Antibody replacements at the surface of a KTSC domain

The target is a KTSC domain-containing protein from Pseudomonadota, and the binder is an antibody Fv. Every structure and every effect on binding described here is inferred by computation, and none has been observed in an experiment.

Target sequence: MMQAEATMWCDLIQTLGKSMDMIRVTSSAISAIGYDPASMRMKIQFVQGHTYDFCGVPSHVFQGLRDAGSQGRYYNDHIRDRYQC

Starting design: VH: DVQLQESGPSLVKPSQTLSLTCSVTGDSVASRNWSWIRKFPGNRLEYMGFVAADGSAAYNPSLKSRISITRDTSKNQYYLDLNSVTTEDTATYYCANYSLTYWGQGTLVTVSA VL: DIVLTQSPATLSVTPGNSVSLSCRASQSVEKYLHWYQQKSHESPRLLIKYATESVSGIPSRFSGSGSGTDFTLSINSVETEDFGMYFCQQGYIAIKTFGGGTKLEIK

Here is the predicted structure of the unmutated complex.
Amino acid sequence: MMQAEATMWCDLIQTLGKSMDMIRVTSSAISAIGYDPASMRMKIQFVQGHTYDFCGVPSHVFQGLRDAGSQGRYYNDHIRDRYQC
Amino acid sequence: DVQLQESGPSLVKPSQTLSLTCSVTGDSVASRNWSWIRKFPGNRLEYMGFVAADGSAAYNPSLKSRISITRDTSKNQYYLDLNSVTTEDTATYYCANYSLTYWGQGTLVTVSA
Amino acid sequence: DIVLTQSPATLSVTPGNSVSLSCRASQSVEKYLHWYQQKSHESPRLLIKYATESVSGIPSRFSGSGSGTDFTLSINSVETEDFGMYFCQQGYIAIKTFGGGTKLEIK
């Protein structure tokens, strides 16, 4: 019973594809960010609720966003209009 | 409109380095990811890799030990270097933007003794 | 590595008839599947983006369908200028891949 349920959940996750883990951040502009290094895909959720996809993002660009003193300024300087899918 | 133009030699000897230049107009090389693609005889396309907006690069694993993609933002150009070529590297080489919406016209490179 | 398998390898059609070209991915690429046409001595031309989205300047007889692993390019009422090679391409992961192509030729 427990093994069958775990198998079913694992199959469901694989069928729907992986969901990107989002990290909450303290920012006036950005509420959450996420990154998958294998695909180099990044997501940014803004405080207005909109989530945008970015593609071909080097891992150190994501790490810079995560660690920035101002995530909003980092976004405008290094990400905005650059990593379009 | 973005325009891309490949340039470089059309003939390279085995074991040498194939070096190509892509000249970009209508957009900044510093602002985007930029790609190299090749088409083999027999119509097989292979994505080779890209240089990212921050200047780092990512490569097709099949080429990782032999390929380098770099840029010169002051010239608005980016480059392909493919080391230790063999006749199997004979192909038409294209530069393109990352989303592959704008392509250069392609340059045939023949690897032959 | 995401493998894209296109079928058929060659498709012969009389102008005026409609055709469908298949592309199957070895794993889900969601909607990040694009279609290109390449005629002899030309660069590839984008026909359909994100599986189903039209591209400015492309005739409306070209349409795309599918998501995940199974994708179709449809050409309604093929015209003589449509003959050439057709490729699918995944943009789901950073290192893109292309299908092996379908040659569309006159019957």

Residues are numbered sequentially along each chain, not by an antibody convention.

The starting design sits mostly on target loops. Heavy-chain Arg32 and Asn33 hydrogen-bond to the backbone of target Asp81 and Gly56, respectively. Heavy-chain Phe50, Ala52, Ala53, Asp54 and Tyr98 cover a patch that includes target Met40, Gly56, Pro58 and Tyr83. Light-chain Tyr32 and residues 92 to 94 meet the target from Ser39 to Arg41, while light-chain Tyr50 reaches its final residue, Cys85. Each round makes one replacement in the working design, the best found up to that point.

Round 1. Heavy-chain N33F replaces the asparagine that bonds to the backbone of target Gly56 and rests against Tyr83. The replacement is predicted to destabilize the complex severely. No reliable pose emerges, so the new contacts are unknown. A phenyl ring cannot supply the hydrogen bond and is probably too large for the space.

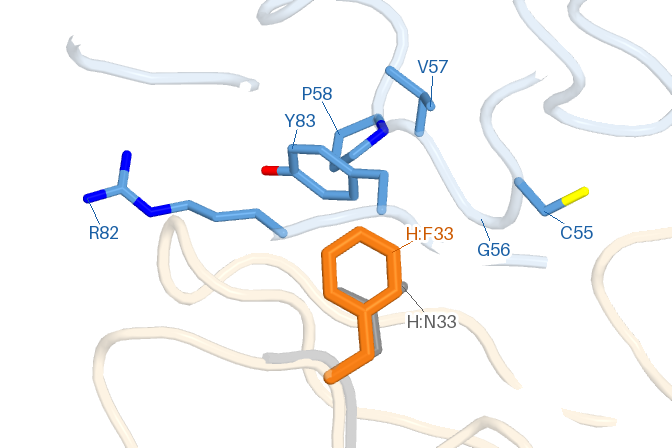
Heavy-chain N33F is laid onto the earlier pose near target Gly56 and Tyr83, with the old side chain gray, the new one orange and target residues blue. These views use one predicted model apiece and draw its polar contacts as dashes; a bond that most other predictions lack is treated as absent in the text.

Round 2. Heavy-chain Asp54 lies against target Pro58 and Val61 and hydrogen-bonds to His60. With D54F, the design ranks worse. The ring touches His60 and Val61 but gives up the bond and the Pro58 contact. Although light-chain Tyr32 gains contacts, heavy-chain Ala53 leaves target Arg82 and Tyr83, and light-chain Tyr50 loses its bond to Cys85. The extra bulk seems to shift the antibody on the target.

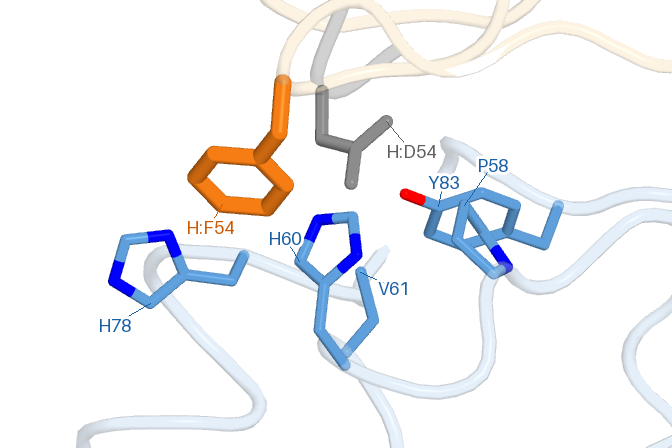
Heavy-chain D54F is shown with target Pro58, His60 and Val61.

Round 3. Heavy-chain S56Y enlarges a serine that only grazes target Pro58 and His60. The variant scores below the working design. The tyrosine settles against target Met40 and Pro58, but heavy-chain Asp54 loses Pro58 and Val61, and the bond from light-chain Tyr50 to Cys85 goes again. The new packing apparently costs more than it adds.

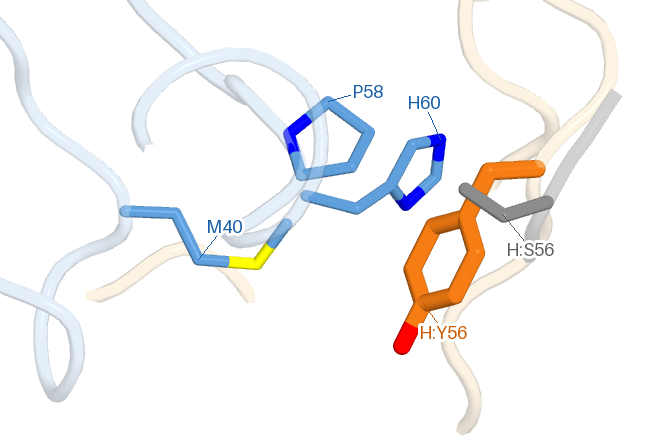
Heavy-chain S56Y appears beside target Met40, Pro58 and His60.

Round 4. Heavy-chain F50H changes the ring that covers target Met40 and Gly56. This design ranks far worse. The histidine keeps no consistent contact with the target. Being smaller and more polar, it is probably a poor substitute for phenylalanine against a methionine and the flat backbone of a glycine.

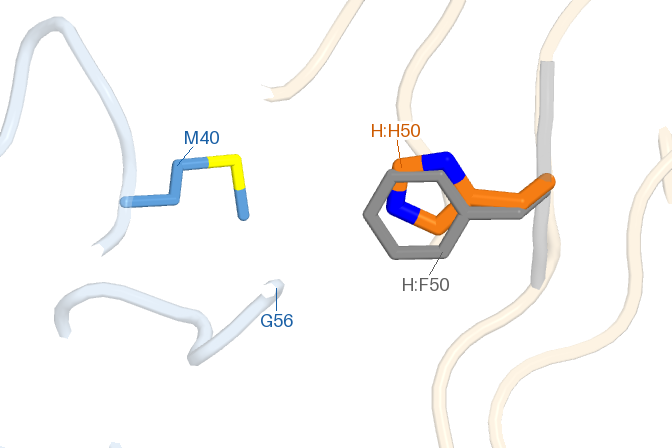
Heavy-chain F50H is drawn with target Met40 and Gly56.

Round 5. Light-chain Ile93 rests on target Ser39, and I93H puts a polar ring there. The replacement is predicted to stabilize the complex and enters the working design. The histidine rests on the same serine, so the contacts alone do not explain the gain. A polar side chain may simply suit this polar neighbour better.

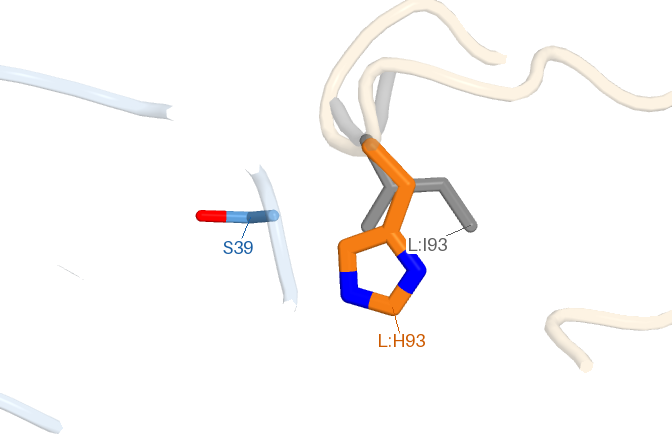
Light-chain I93H is shown next to target Ser39.

Round 6. Heavy-chain A53L extends the methyl group that fits against target Arg82 and Tyr83. The result falls far below the working design. Leucine touches the same two residues, but heavy-chain Asp54 loses target Val61 and heavy-chain Ala58 loses Met40. The light chain gains some packing, yet its Glu30 now lies near target Asp53, which has the same charge. A small residue probably lets the heavy-chain loop sit close, whereas leucine props it away.

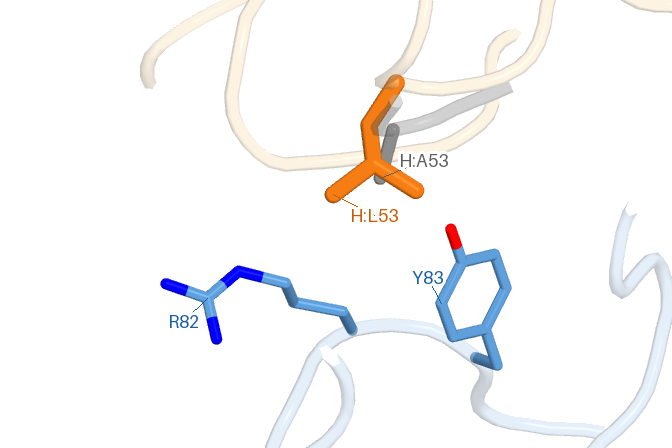
Heavy-chain A53L faces target Arg82 and Tyr83.

Round 7. Light-chain Ala94 makes a backbone-to-backbone hydrogen bond with target Ser39 and touches Met40. After A94H, the design ranks about level, and alanine stays. Histidine preserves both interactions and adds a bond to the Ser39 backbone, while light-chain His93 gains one to target Ala38. Heavy-chain Ala58 loses Met40, however, so the gains and the loss may cancel.

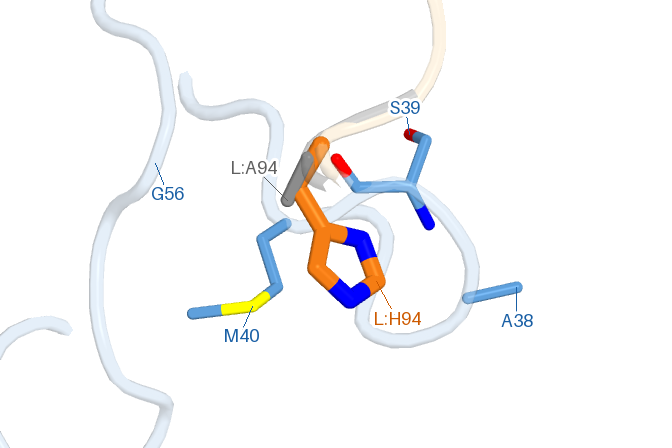
Light-chain A94H is drawn with target Ala38, Ser39 and Met40.

Round 8. Light-chain A94E puts an acid in place of the same alanine at target Ser39 and Met40. A large destabilization is predicted, and the variant has no dependable pose. Since histidine fits here, size alone is an unlikely cause. Burying a negative charge beside the methionine and backbone carbonyls is a more plausible one.

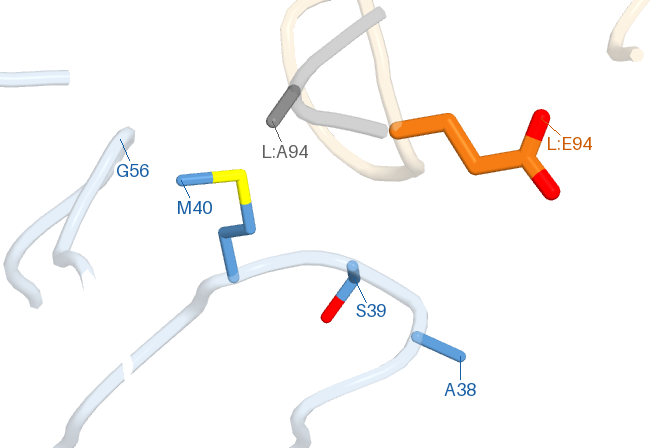
Light-chain A94E appears near target Ser39 and Met40.

Round 9. Light-chain Y32E replaces a tyrosine that both lies against target Arg41 and hydrogen-bonds to it. The design ranks worse. Glutamate forms a salt bridge with Arg41, and light-chain His93 and Ala94 reach target Ala38. Across the interface, heavy-chain Asn33 loses target Tyr83, and heavy-chain Asp54 loses Pro58 and Val61. The charge pair seems unable to make up for the ring's broad contact, which may help orient the whole antibody.

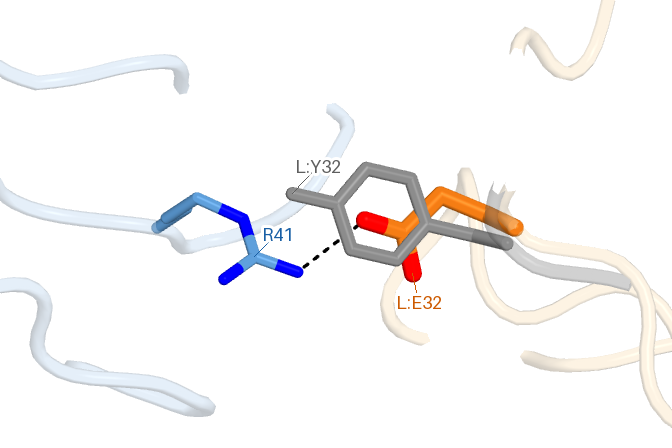
Light-chain Y32E is shown at target Arg41, with the old binder laid onto the new pose.

Round 10. Heavy-chain Arg32 hydrogen-bonds to the backbone of target Asp81, and R32K keeps its positive charge. The variant scores below the working design. Lysine only brushes target Asp81, Arg82 and Gln84. Charge alone appears insufficient, probably because the bond needs the reach and shape of arginine's guanidinium group.

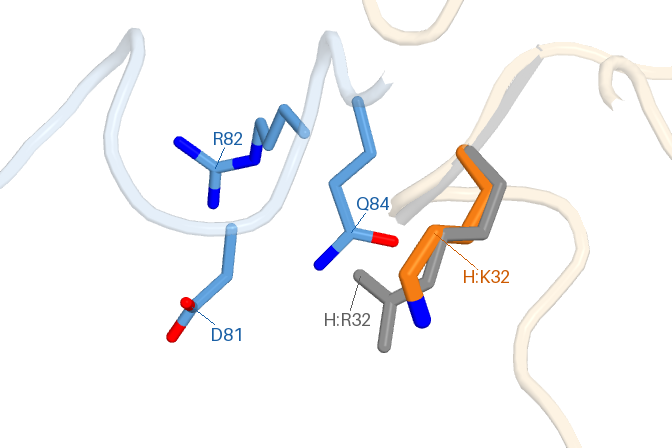
Heavy-chain R32K is shown near target Asp81, Arg82 and Gln84, with the old binder laid onto the new pose.

Round 11. Heavy-chain A30W places a large ring where alanine makes only glancing contact with target Arg82. The ranking is essentially unchanged, and the replacement is not kept. Tryptophan does lie against Arg82, but this contact is probably too peripheral to matter much.

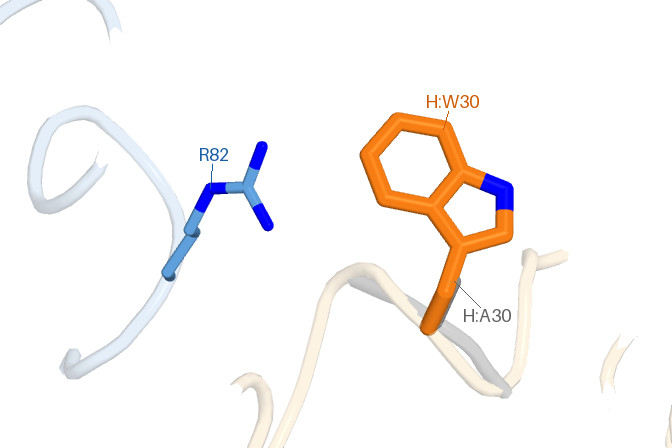
Heavy-chain A30W is drawn beside target Arg82.

Round 12. Light-chain A94P replaces the alanine that pairs its backbone with target Ser39 and touches Met40. The complex is predicted to be strongly destabilized. Proline touches both residues, but the backbone bond is gone. Light-chain Tyr32 and Tyr92 also lose their bonds to target Arg41, and heavy-chain Ala58 leaves Met40. Proline has no amide hydrogen and restricts the loop's shape, which likely breaks the pairing that alanine and histidine both allow.

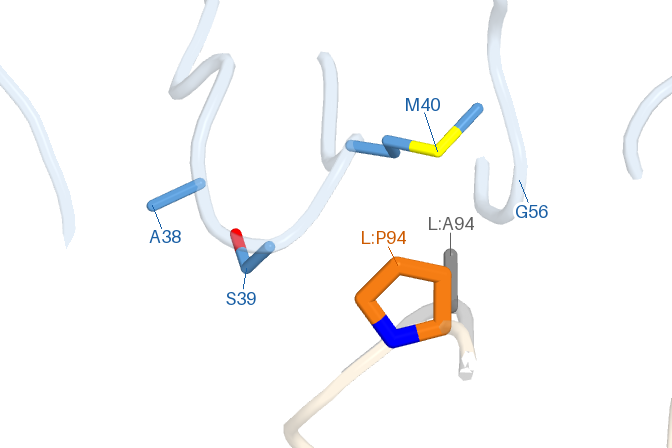
Light-chain A94P is shown with target Ser39 and Met40.

Round 13. Heavy-chain R32D reverses the charge of the arginine bonded to the backbone of target Asp81. It ranks far worse. Aspartate finds no lasting target contact, and a new contact between light-chain Tyr50 and target Cys85 does not compensate. The side chain is short, cannot donate the hydrogen bond, and may be repelled by Asp81.

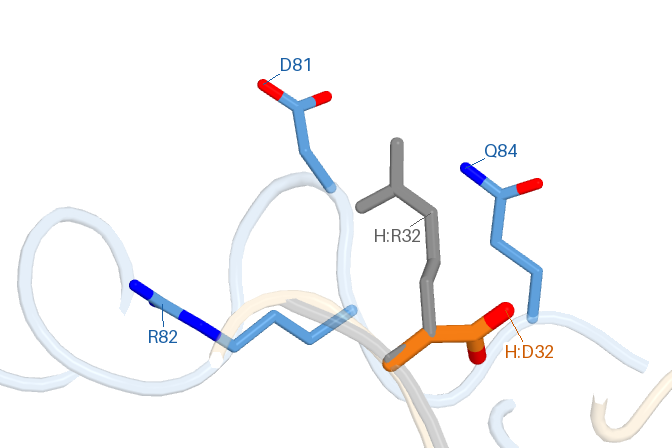
Heavy-chain R32D appears with target Asp81, Arg82 and Gln84.

Round 14. Heavy-chain R32N tries a neutral hydrogen-bond donor in place of that arginine at target Asp81. This variant scores far below the working design. Asparagine also fails to hold a target contact, so repulsion cannot be the whole explanation for aspartate. The three replacements together suggest that length and positive charge help, with arginine's geometry suiting the site best.

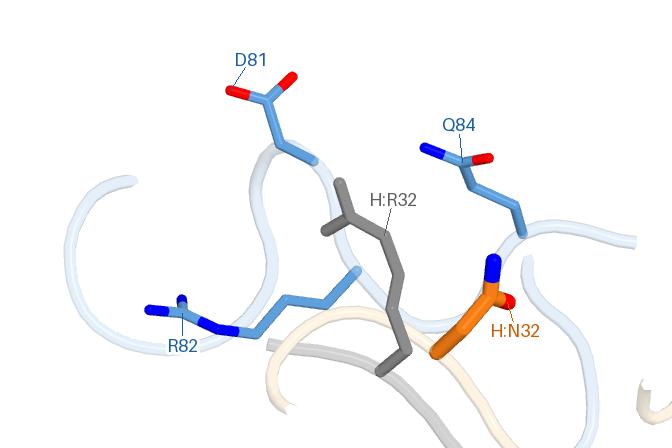
Heavy-chain R32N is drawn near target Asp81, Arg82 and Gln84.

Round 15. Heavy-chain S99R lengthens a serine that scarcely reaches target Cys85. The design ranks better, and the arginine is carried forward alongside light-chain His93. It hydrogen-bonds to target Gln84 and lies along Gln84 and Cys85, while light-chain Tyr50 now also rests on Cys85. The long, flexible side chain seems to fill unused space without displacing its neighbours. Its charge may also suit the carboxylate at the end of the modelled target chain.

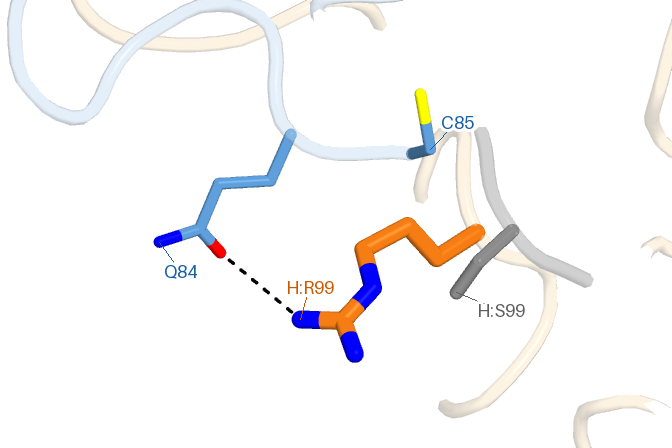
Heavy-chain S99R is shown with target Gln84 and Cys85.

Round 16. Heavy-chain R99Y swaps that arginine, which bonds to target Gln84 and lies along Cys85, for an aromatic residue. The replacement is predicted to destabilize the complex greatly. Tyrosine touches both residues and bonds to the Gln84 backbone, and heavy-chain Asp54 gains a bond to target Tyr83. However, light-chain Tyr32 loses a bond to target Asp53, and light-chain Tyr50 no longer packs against Cys85. The rigid ring may crowd the light chain, and the lost charge may contribute.

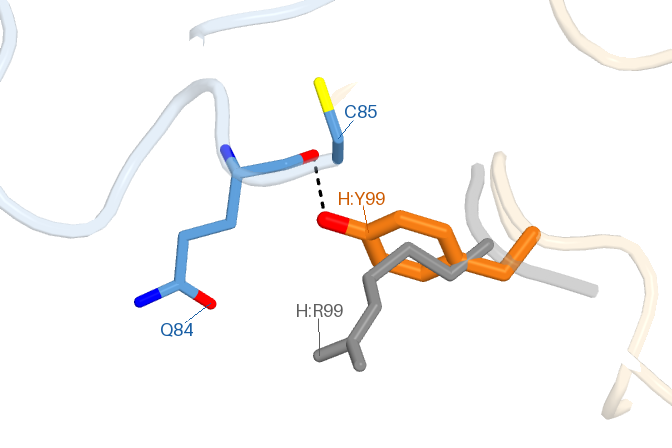
Heavy-chain R99Y appears beside target Gln84 and Cys85.

Round 17. Light-chain Tyr50 rests on target Cys85 and hydrogen-bonds to its backbone, and Y50F removes the hydroxyl. The two designs score about the same, so tyrosine remains. Phenylalanine keeps the packing, although the backbone bond disappears, as does the bond from heavy-chain Arg99 to target Gln84. Packing probably matters more here than either bond.

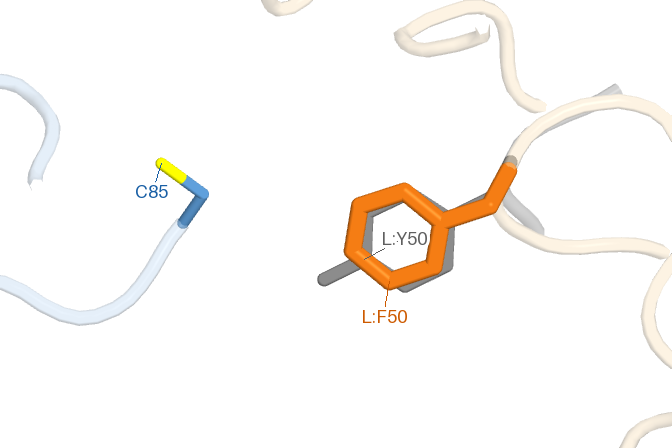
Light-chain Y50F is drawn against target Cys85.

The best design overall carries light-chain I93H and heavy-chain S99R. It ranks far better than the starting design, and its interface is predicted with confidence.

Final design: VH: DVQLQESGPSLVKPSQTLSLTCSVTGDSVASRNWSWIRKFPGNRLEYMGFVAADGSAAYNPSLKSRISITRDTSKNQYYLDLNSVTTEDTATYYCANYRLTYWGQGTLVTVSA VL: DIVLTQSPATLSVTPGNSVSLSCRASQSVEKYLHWYQQKSHESPRLLIKYATESVSGIPSRFSGSGSGTDFTLSINSVETEDFGMYFCQQGYHAIKTFGGGTKLEIK

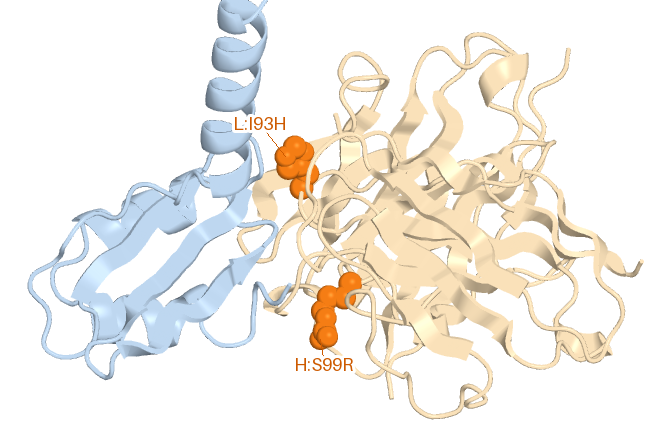
The final complex has the target in pale blue and the binder in pale orange, with light-chain I93H and heavy-chain S99R as orange spheres.

The predictions favor a binder that fits closely around target Met40 and Gly56 and extends along the tail from Asp81 to Cys85. On the heavy chain, that means a hydrophobic ring at position 50, a compact hydrogen-bonding residue at 33 and a small one at 53. Arginine is preferred at heavy-chain 32, for the backbone of target Asp81, and at 99, for Gln84 and Cys85. On the light chain, they favor tyrosine at 32 against target Arg41, an aromatic ring at 50, histidine over isoleucine at 93, and a residue at 94 whose backbone can pair with target Ser39.

They disfavor the bulky replacements tried at heavy-chain 33, 53, 54 and 56, shorter side chains at heavy-chain 32, histidine at heavy-chain 50 and tyrosine at heavy-chain 99. On the light chain, they argue against glutamate at 32 or 94 and proline at 94. In these models, a new contact is seldom worth having if it disturbs those already in place.